Side-chain changes in a minibinder against a Gluconobacter IclR-ED protein

The starting design was an 89-residue minibinder, modelled with a strand and a helix lying against its target, an IclR-ED domain-containing protein from Gluconobacter.

Target sequence: MFQETHETVDFSTVYGKEVTFIEKIHSDQEIRVVPKSGRPMPLHAMSNGKAMLSMMSKSEIQSLLGSQPLKMTPHTKTNVKDILNEIETVKATGYAYDFEEHSEGVCCIASPIVIPGHRPYAISITVPFFRFKKNIPLFQESLNRCKNKIELF

Starting sequence: GRRYTLYEVNLEFDKKKRTLEVESTYYDDDDPDEPYSSYFTLELSSNKKFKKALKLYYDHYKERYGDELTIESYDNDDKSIHRYTIRIR

Predicted structure:
Amino acid sequence: MFQETHETVDFSTVYGKEVTFIEKIHSDQEIRVVPKSGRPMPLHAMSNGKAMLSMMSKSEIQSLLGSQPLKMTPHTKTNVKDILNEIETVKATGYAYDFEEHSEGVCCIASPIVIPGHRPYAISITVPFFRFKKNIPLFQESLNRCKNKIELF
Amino acid sequence: GRRYTLYEVNLEFDKKKRTLEVESTYYDDDDPDEPYSSYFTLELSSNKKFKKALKLYYDHYKERYGDELTIESYDNDDKSIHRYTIRIR
């Protein structure tokens, strides 16, 4: 995946009520997003989080979100009904998006990774806003190839 | 009701690390005493990319929050650190 996009790639899971990263390959682009420690990683504001929520029941999602989902930017969805509707779209399309919902200026796309008998996983691509929209088809193809390779095991 | 409004964006360029840290602060008009911040860091392949990164992000905020945004720079004791603030006039 990294060789196809040259963007930061994350493999992640859920721990407690947040996204937890398992593996990360950093972008080699001239301007790239780098990781920070110590910030909230809420499931509803991150593409990998939304991808993992799409693998859960509605009641499980509601339990993880609580009554007042954290707002990170003006773009974060915090209404539980709207979040649930977005998760249904993720189930139907196979892709979850973060359009500057976690950090203004940063966009992400993710796919759920289904491994029977395992906790939810996701694979995701993190990009500065100015390289995101024009490359979505490439990111989708790369995510699909990576997902298929992982899930064959 | 009210919307979250951009209060300011603080940017810090560190020439030694080749990083541009961006922190955006917002407040809810209904509860102005509890501001929110989001932040991220960019790493640059060289210090020459700083002006490109700064321009891309300043223009992005200006397009989104309006032409009244201004950017101010600050002198620092450490000459390798450059700080900027974007805010609504």
């Amino acid at each position: 995946m990294f060789q196809e996009t040259h963007e930061t790639v994350d493999f992640s899971t859920v721990y407690g009520k947040e996204v937890t990263f398992i593996e990360k390959i950093h972008s080699d682009q001239e301007i790239r997003v780098v990781p920070k420690s110590g910030r909230p990683m809420p499931l509803h504001a991150m593409s990998n989080g939304k991808a993992m929520l799409s693998m859960m029941s509605k009641s499980e999602i509601q339990s993880l979100l609580g009554s007042q989902p954290l707002k990170m930017t003006p773009h974060t969805k915090t209404n539980v009904k709207d979040i649930l509707n977005e998760i249904e779209t993720v189930k139907a399309t196979g892709y979850a998006y973060d359009f500057e919902e976690h950090s203004e200026g940063v966009c992400c796309i993710a796919s759920p990774i289904v491994i029977p008998g395992h906790r939810p996983y996701a694979i995701s691509i993190t990009v500065p806003f100015f390289r995101f929209k024009k490359n979505i088809p490439l990111f989708q193809e790369s995510l699909n190839r990576c997902k298929n390779k992982i899930e064959l095991f | 009701g009210r919307r979250y409004t951009l209060y300011e964006v603080n940017l810090e360029f560190d020439k030694k690390k080749r990083t541009l840290e961006v922190e955006s602060t917002y407040y809810d008009d209904d509860d102005p005493d509890e501001p929110y911040s989001s932040y991220f860091t960019l790493e640059l392949s060289s210090n020459k990319k700083f002006k490109k990164a700064l321009k891309l992000y300043y223009d992005h905020y200006k397009e989104r929050y309006g032409d009244e945004l201004t950017i101010e720079s600050y002198d620092n004791d450490d000459k390798s650190i450059h700080r900027y603030t974007i805010r609504i006039r």

All structures and outcomes described here were computed, and none was confirmed by experiment.

The binder's third strand and the following loop ran alongside the target, with T41, E43 and S45 pairing backbone to backbone with target V34, R32 and E30. Binder L42, L44, K52 and A53 gathered around target I31. The binder's first helix crossed target F129 and F130 and reached a polar patch formed by target H75, E100 and E104. Each variant was made from, and compared with, the best design so far, termed the incumbent. All changes were in the binder.

(1) Y4F/R64F was predicted to weaken binding greatly. Binder Y4, in a loop, had rested on target K71 and P74, while R64, on the helix, had hydrogen-bonded to target H75 and formed salt bridges with target E100 and E104. The variant could not be placed reliably on the target. Phenylalanine supplies neither charge nor hydrogen bonds, so losing the arginine was a plausible cause, although the changes were not separated.

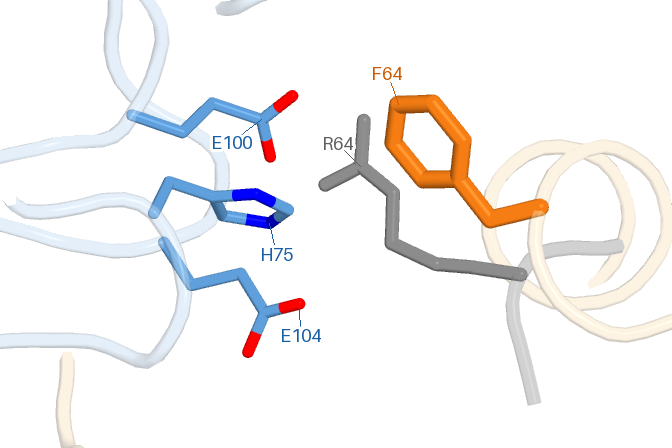
R64F beside target H75, E100 and E104, with the old side chain in gray, the new one in orange and target residues in blue. Only one of the repeated predictions is pictured each time, with dashes for its possible hydrogen bonds; the discussion ignores those that don't recur across predictions.

(2) With L44A, predicted affinity fell sharply. Binder L44, at the end of the third strand, had packed against target I31, and no dependable binding mode emerged once it was shortened. Because this change stood alone, it suggested that the bulk of leucine was needed, whether to cover the target isoleucine or to support the binder's own fold.

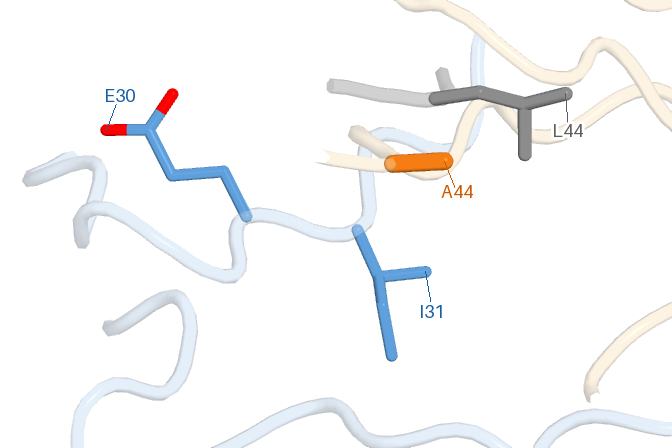
L44A with target E30 and I31.

(3) The T41Q/Y57H variant was expected to be a much weaker binder. Binder T41 had lain against target V34 in the strand pairing. On the helix, Y57 had touched target G105, F129 and F130 and hydrogen-bonded to the backbone of that glycine. The new complex was too uncertain to interpret. Histidine may have lacked the reach of tyrosine, and glutamine favors a strand less than threonine does, so either could have contributed.

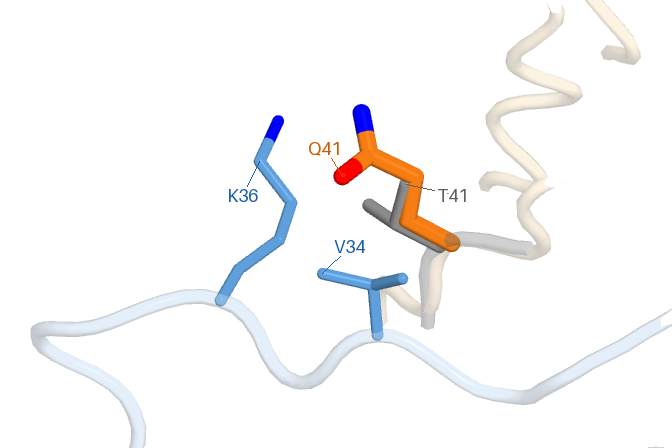
T41Q next to target V34 and K36.

(4) Y26F/T41V was predicted to bind worse. Binder Y26, on the second strand, had contacted target T73 and P74 and hydrogen-bonded to target E104. Phenylalanine lay against P74 and E104 without that bond. Binder V41 preserved the pairing with target V34 and also reached target K36. Elsewhere, binder Y36 met target P74 and binder S38 bonded to the target E104 backbone, while binder H60 stopped packing against target E100. The missing hydroxyl at position 26 seemed the likelier cost, but it was not isolated.

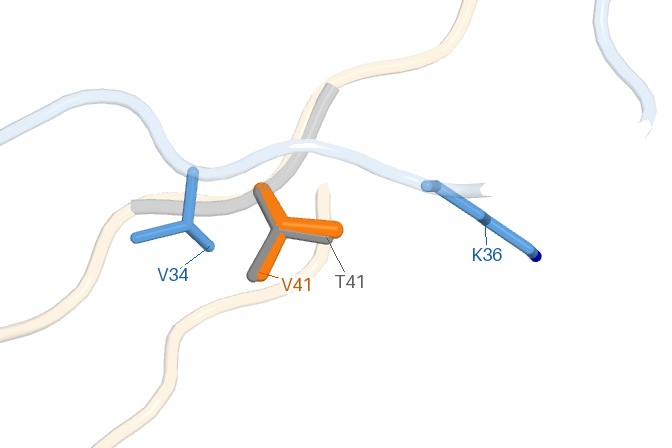
T41V alongside target V34 and K36.

(5) T41R/L56S brought a large predicted loss. Binder T41 had contacted target V34, and L56, on the helix, had leaned on target F130. No convincing arrangement was found for the variant. Serine is small and polar, and probably covered the aromatic ring poorly, while arginine may have brought positive charge too near target K36.

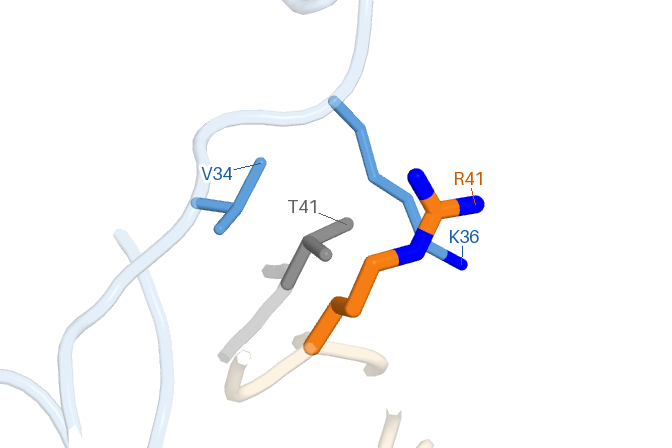
T41R with target V34 and K36.

(6) Predicted affinity fell steeply with L42F/L44V. Both leucines of the binder's third strand had touched target I31, and L42 had also met target V33. Although the replacements were hydrophobic, the binder no longer had a well-defined position. This suggested that shape mattered here as well as hydrophobicity, with the ring perhaps too bulky or the valine too short.

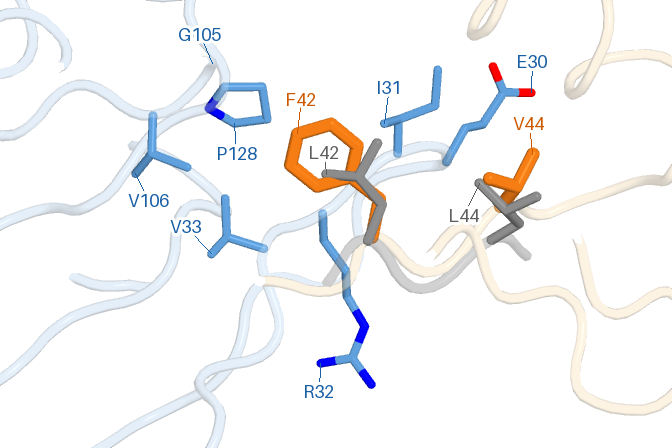
L42F/L44V among target residues including I31, V33, V106 and P128.

(7) Y39W/Y65R was predicted to bind far worse. Binder Y39, on the third strand, had lain against target K36 and R39 and made backbone hydrogen bonds to target R39 and S103. On the helix, Y65 had hydrogen-bonded to target E104. The variant yielded no trustworthy contacts. Arginine could in principle pair with glutamate, so either its geometry was probably unsuitable or the larger tryptophan outweighed any benefit.

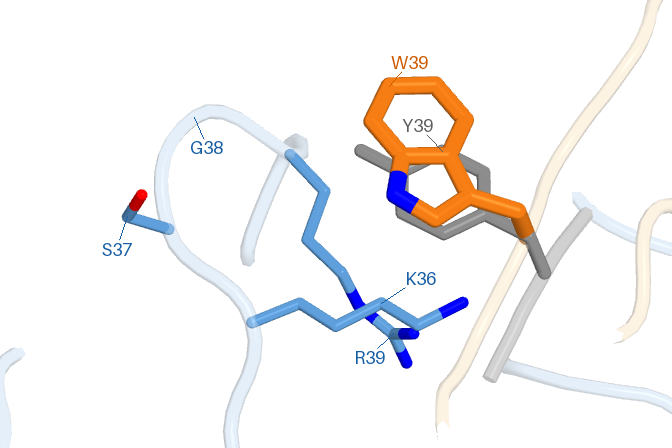
Y39W near target K36, S37, G38 and R39, with the variant laid onto the earlier design's pose.

(8) For E43K/Y61N, the predicted loss was large. Binder E43, in the paired strand, had formed a salt bridge with target R32, and Y61, on the helix, had packed against target E104. The variant's placement was uncertain. Lysine would face a like charge across the strands, and asparagine would withdraw a broad aromatic surface, either of which might have accounted for the result.

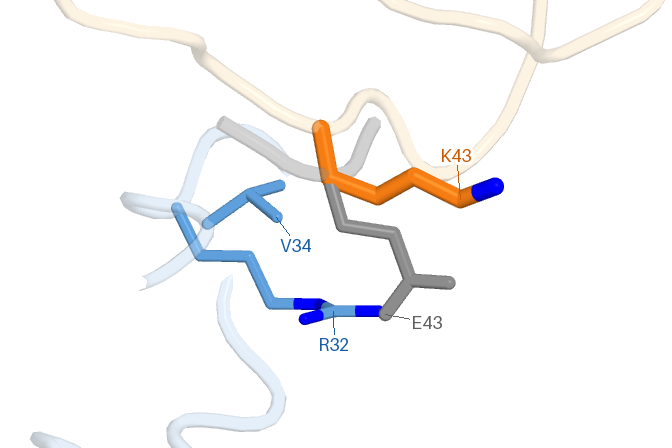
E43K opposite target R32 and V34.

(9) L42W/R64M was expected to be a far weaker binder. Binder L42 had fitted against target I31 and V33, while R64 had engaged target H75, E100 and E104. No reliable complex was obtained. Tryptophan may have crowded the hydrophobic site, and neutral methionine could not reproduce the salt bridges. Both readings agreed with earlier variants, though neither position was changed alone.

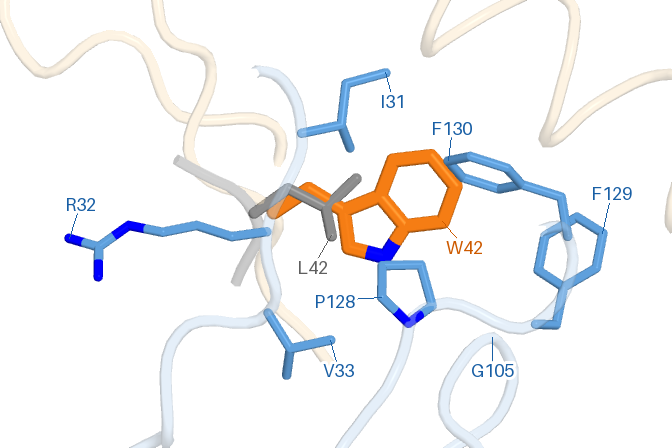
L42W amid target residues including I31, V33, P128 and F130.

(10) Y4R/Y57K was predicted to weaken binding severely. Binder Y4 had contacted target K71 and P74, and binder Y57 had spanned target G105, F129 and F130. Without these rings, the design found no settled position. A flexible, charged lysine seemed a poor substitute at the largely nonpolar site of Y57, and the new arginine may have been repelled by target K71.

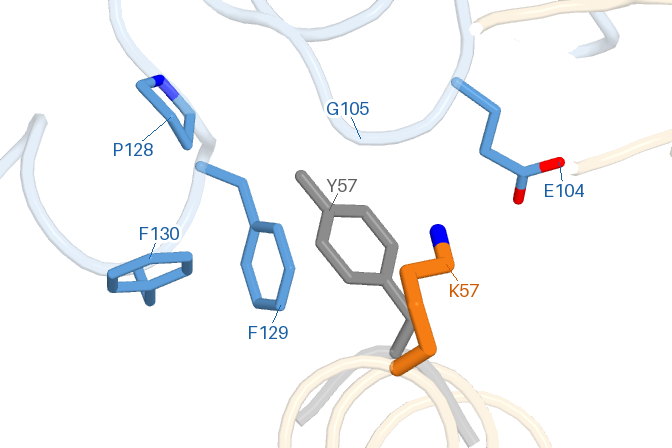
Y57K with target E104, G105, P128, F129 and F130.

(11) With Y57I/H60Y, predicted affinity fell. Binder I57 only grazed target F129, giving up the tyrosine's contacts with target G105 and F130. Binder Y60, like the histidine before it, hydrogen-bonded to target E100 and touched target F129. Binder S24 and S38 gained bonds to target E104, and binder Y36 met target P74. However, binder Y39 lost its bond to target S103, and binder F40 left target S103 and V106. An underfilled site at position 57 was the more likely explanation.

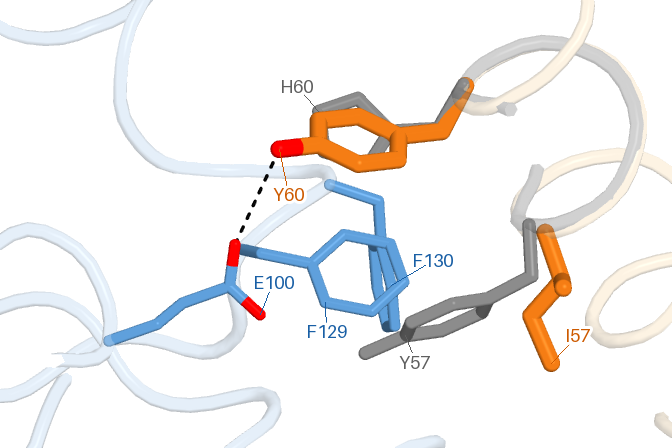
Y57I/H60Y near target E100, F129 and F130, with the old binder laid onto the new pose.

(12) Y65M produced a large predicted loss. Binder Y65 had both rested against target E104 and hydrogen-bonded to it, and the methionine variant could not be positioned with confidence. Methionine has neither a rigid ring nor a hydroxyl to offer a carboxylate. The tyrosine therefore appeared important in its own right, although these two features could not be told apart.

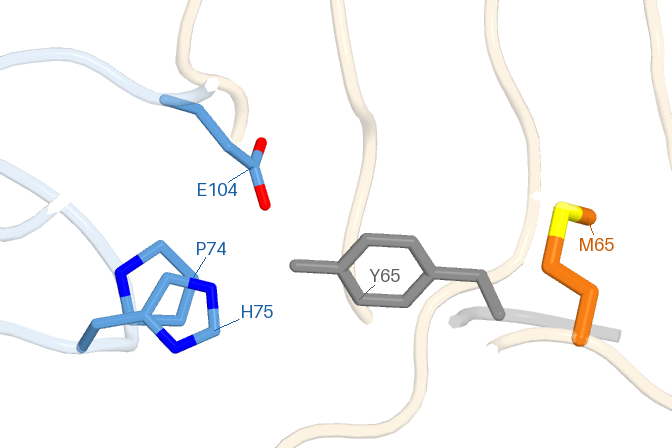
Y65M beside target P74, H75 and E104.

(13) K49R was predicted to bind much worse. Binder K49, early in the helix, had lain against target E30 and formed a salt bridge with it. Arginine retained the positive charge, yet no credible binding mode resulted. The contacts did not explain so large an effect from so conservative a change.

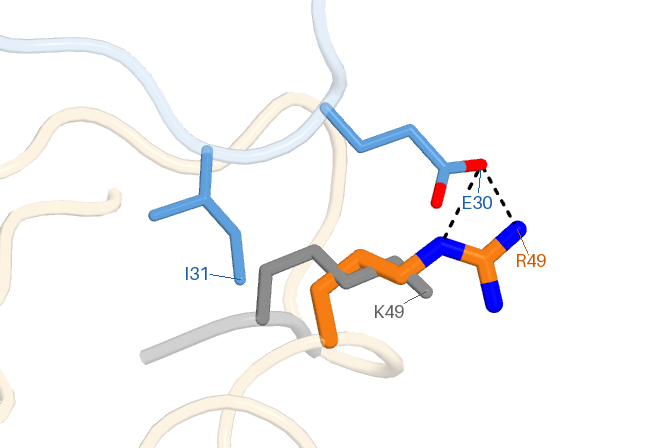
K49R with target E30 and I31.

(14) K49L was predicted to strengthen binding, and the variant became the incumbent. Leucine kept the packing against target E30 without the salt bridge. Binder S45 gained a hydrogen bond to target R32, and binder S38 gained one to the target E104 backbone. Against this, binder A53 lost touch with target I31, and binder R18 approached the like charge of target R32. Taken with K49R, this suggested that fit mattered more than charge here, perhaps aided by leucine's preference for helices.

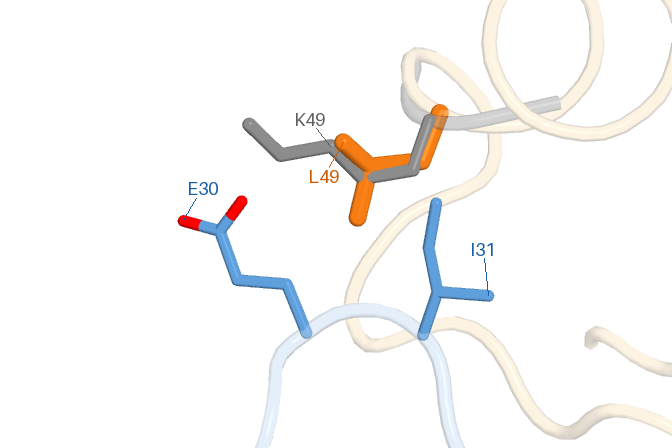
K49L with target E30 and I31.

(15) Predicted affinity rose with K55D/L56I, and both changes were carried forward alongside K49L. Binder position 55, on the helix, made no persistent target contact as either lysine or aspartate. Binder I56 touched both target F129 and F130, where leucine had reached only F130. Broader coverage of this aromatic patch was a reasonable explanation, though an indirect effect of the aspartate could not be excluded.

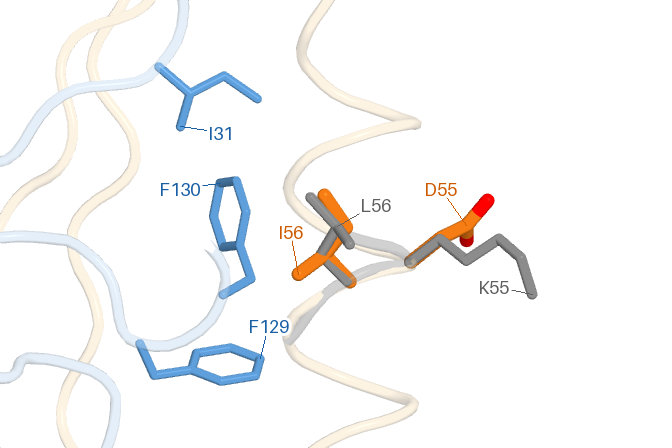
K55D/L56I shown with target I31, F129 and F130.

(16) T41I/Y61F gave a predicted gain and replaced the incumbent. Binder I41 maintained the backbone pairing and packing with target V34 and added contact with target K36. Binder F61 still lay against target E104, suggesting that the ring sufficed without its hydroxyl. Isoleucine suits a strand and offers more nonpolar surface than threonine. Valine had made the same contacts in a variant predicted to bind worse, however, so the gain could not be assigned to position 41 alone.

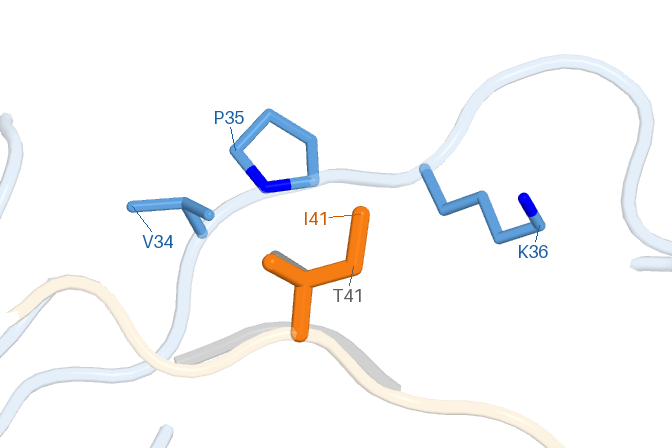
T41I alongside target V34, P35 and K36.

(17) R2P/R87K left predicted affinity essentially unchanged, and the incumbent was retained. Binder R2, in a loop, had only brushed target H75, and proline made no lasting contact. Binder position 87, on the fifth strand, did not consistently touch the target with either side chain. The neutral result was in keeping with their peripheral positions.

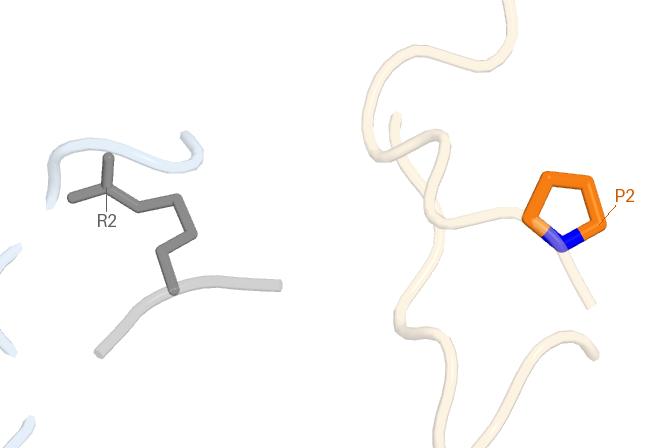
R2P, with the old binder laid onto the new pose and no target residue close enough to be drawn.

The best design overall was variant 16, which carried T41I/K49L/K55D/L56I/Y61F. It was predicted to bind far better than the starting design, and its interface was modelled with confidence.

Final sequence: GRRYTLYEVNLEFDKKKRTLEVESTYYDDDDPDEPYSSYFILELSSNKLFKKALDIYYDHFKERYGDELTIESYDNDDKSIHRYTIRIR

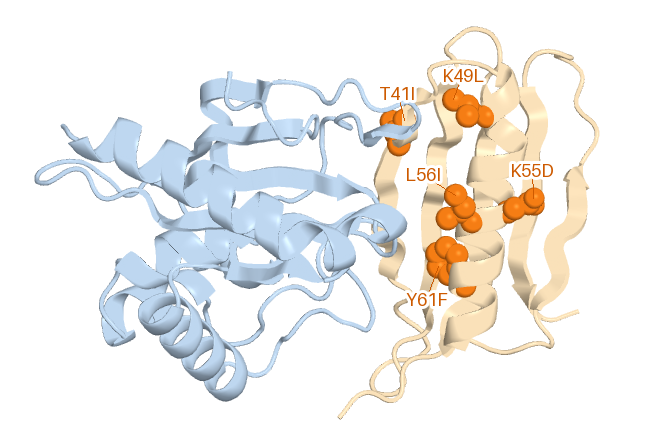
The whole final complex, with the target in pale blue, the binder in pale orange and side chains that differ from the start as orange spheres.

Overall, the predictions favored a binder that paired its backbone with target E30, R32 and V34 and supported that pairing with well-fitted side chains. These were isoleucine at binder position 41, leucines at 42 and 44 around target I31, and glutamate at 43 opposite target R32. On the binder's helix, they favored leucine at 49 against target E30, with isoleucine at 56 and tyrosine at 57 over target F129 and F130. The acidic patch at target E100 and E104 was best served by binder R64 and the hydrogen-bonding groups of binder Y26, H60 and Y65, whereas a plain aromatic ring sufficed at 61.

The clearest changes to avoid, each tested alone, were L44A, Y65M and K49R. Paired changes argued more tentatively against aromatic bulk at binder position 42, long polar side chains at 41, charge reversal at 43, small polar residues at 56 or 61, and replacement of binder Y26, Y57 or R64. The predicted gains came from modest, mostly hydrophobic adjustments that left the strand pairing and the polar network around target E104 intact.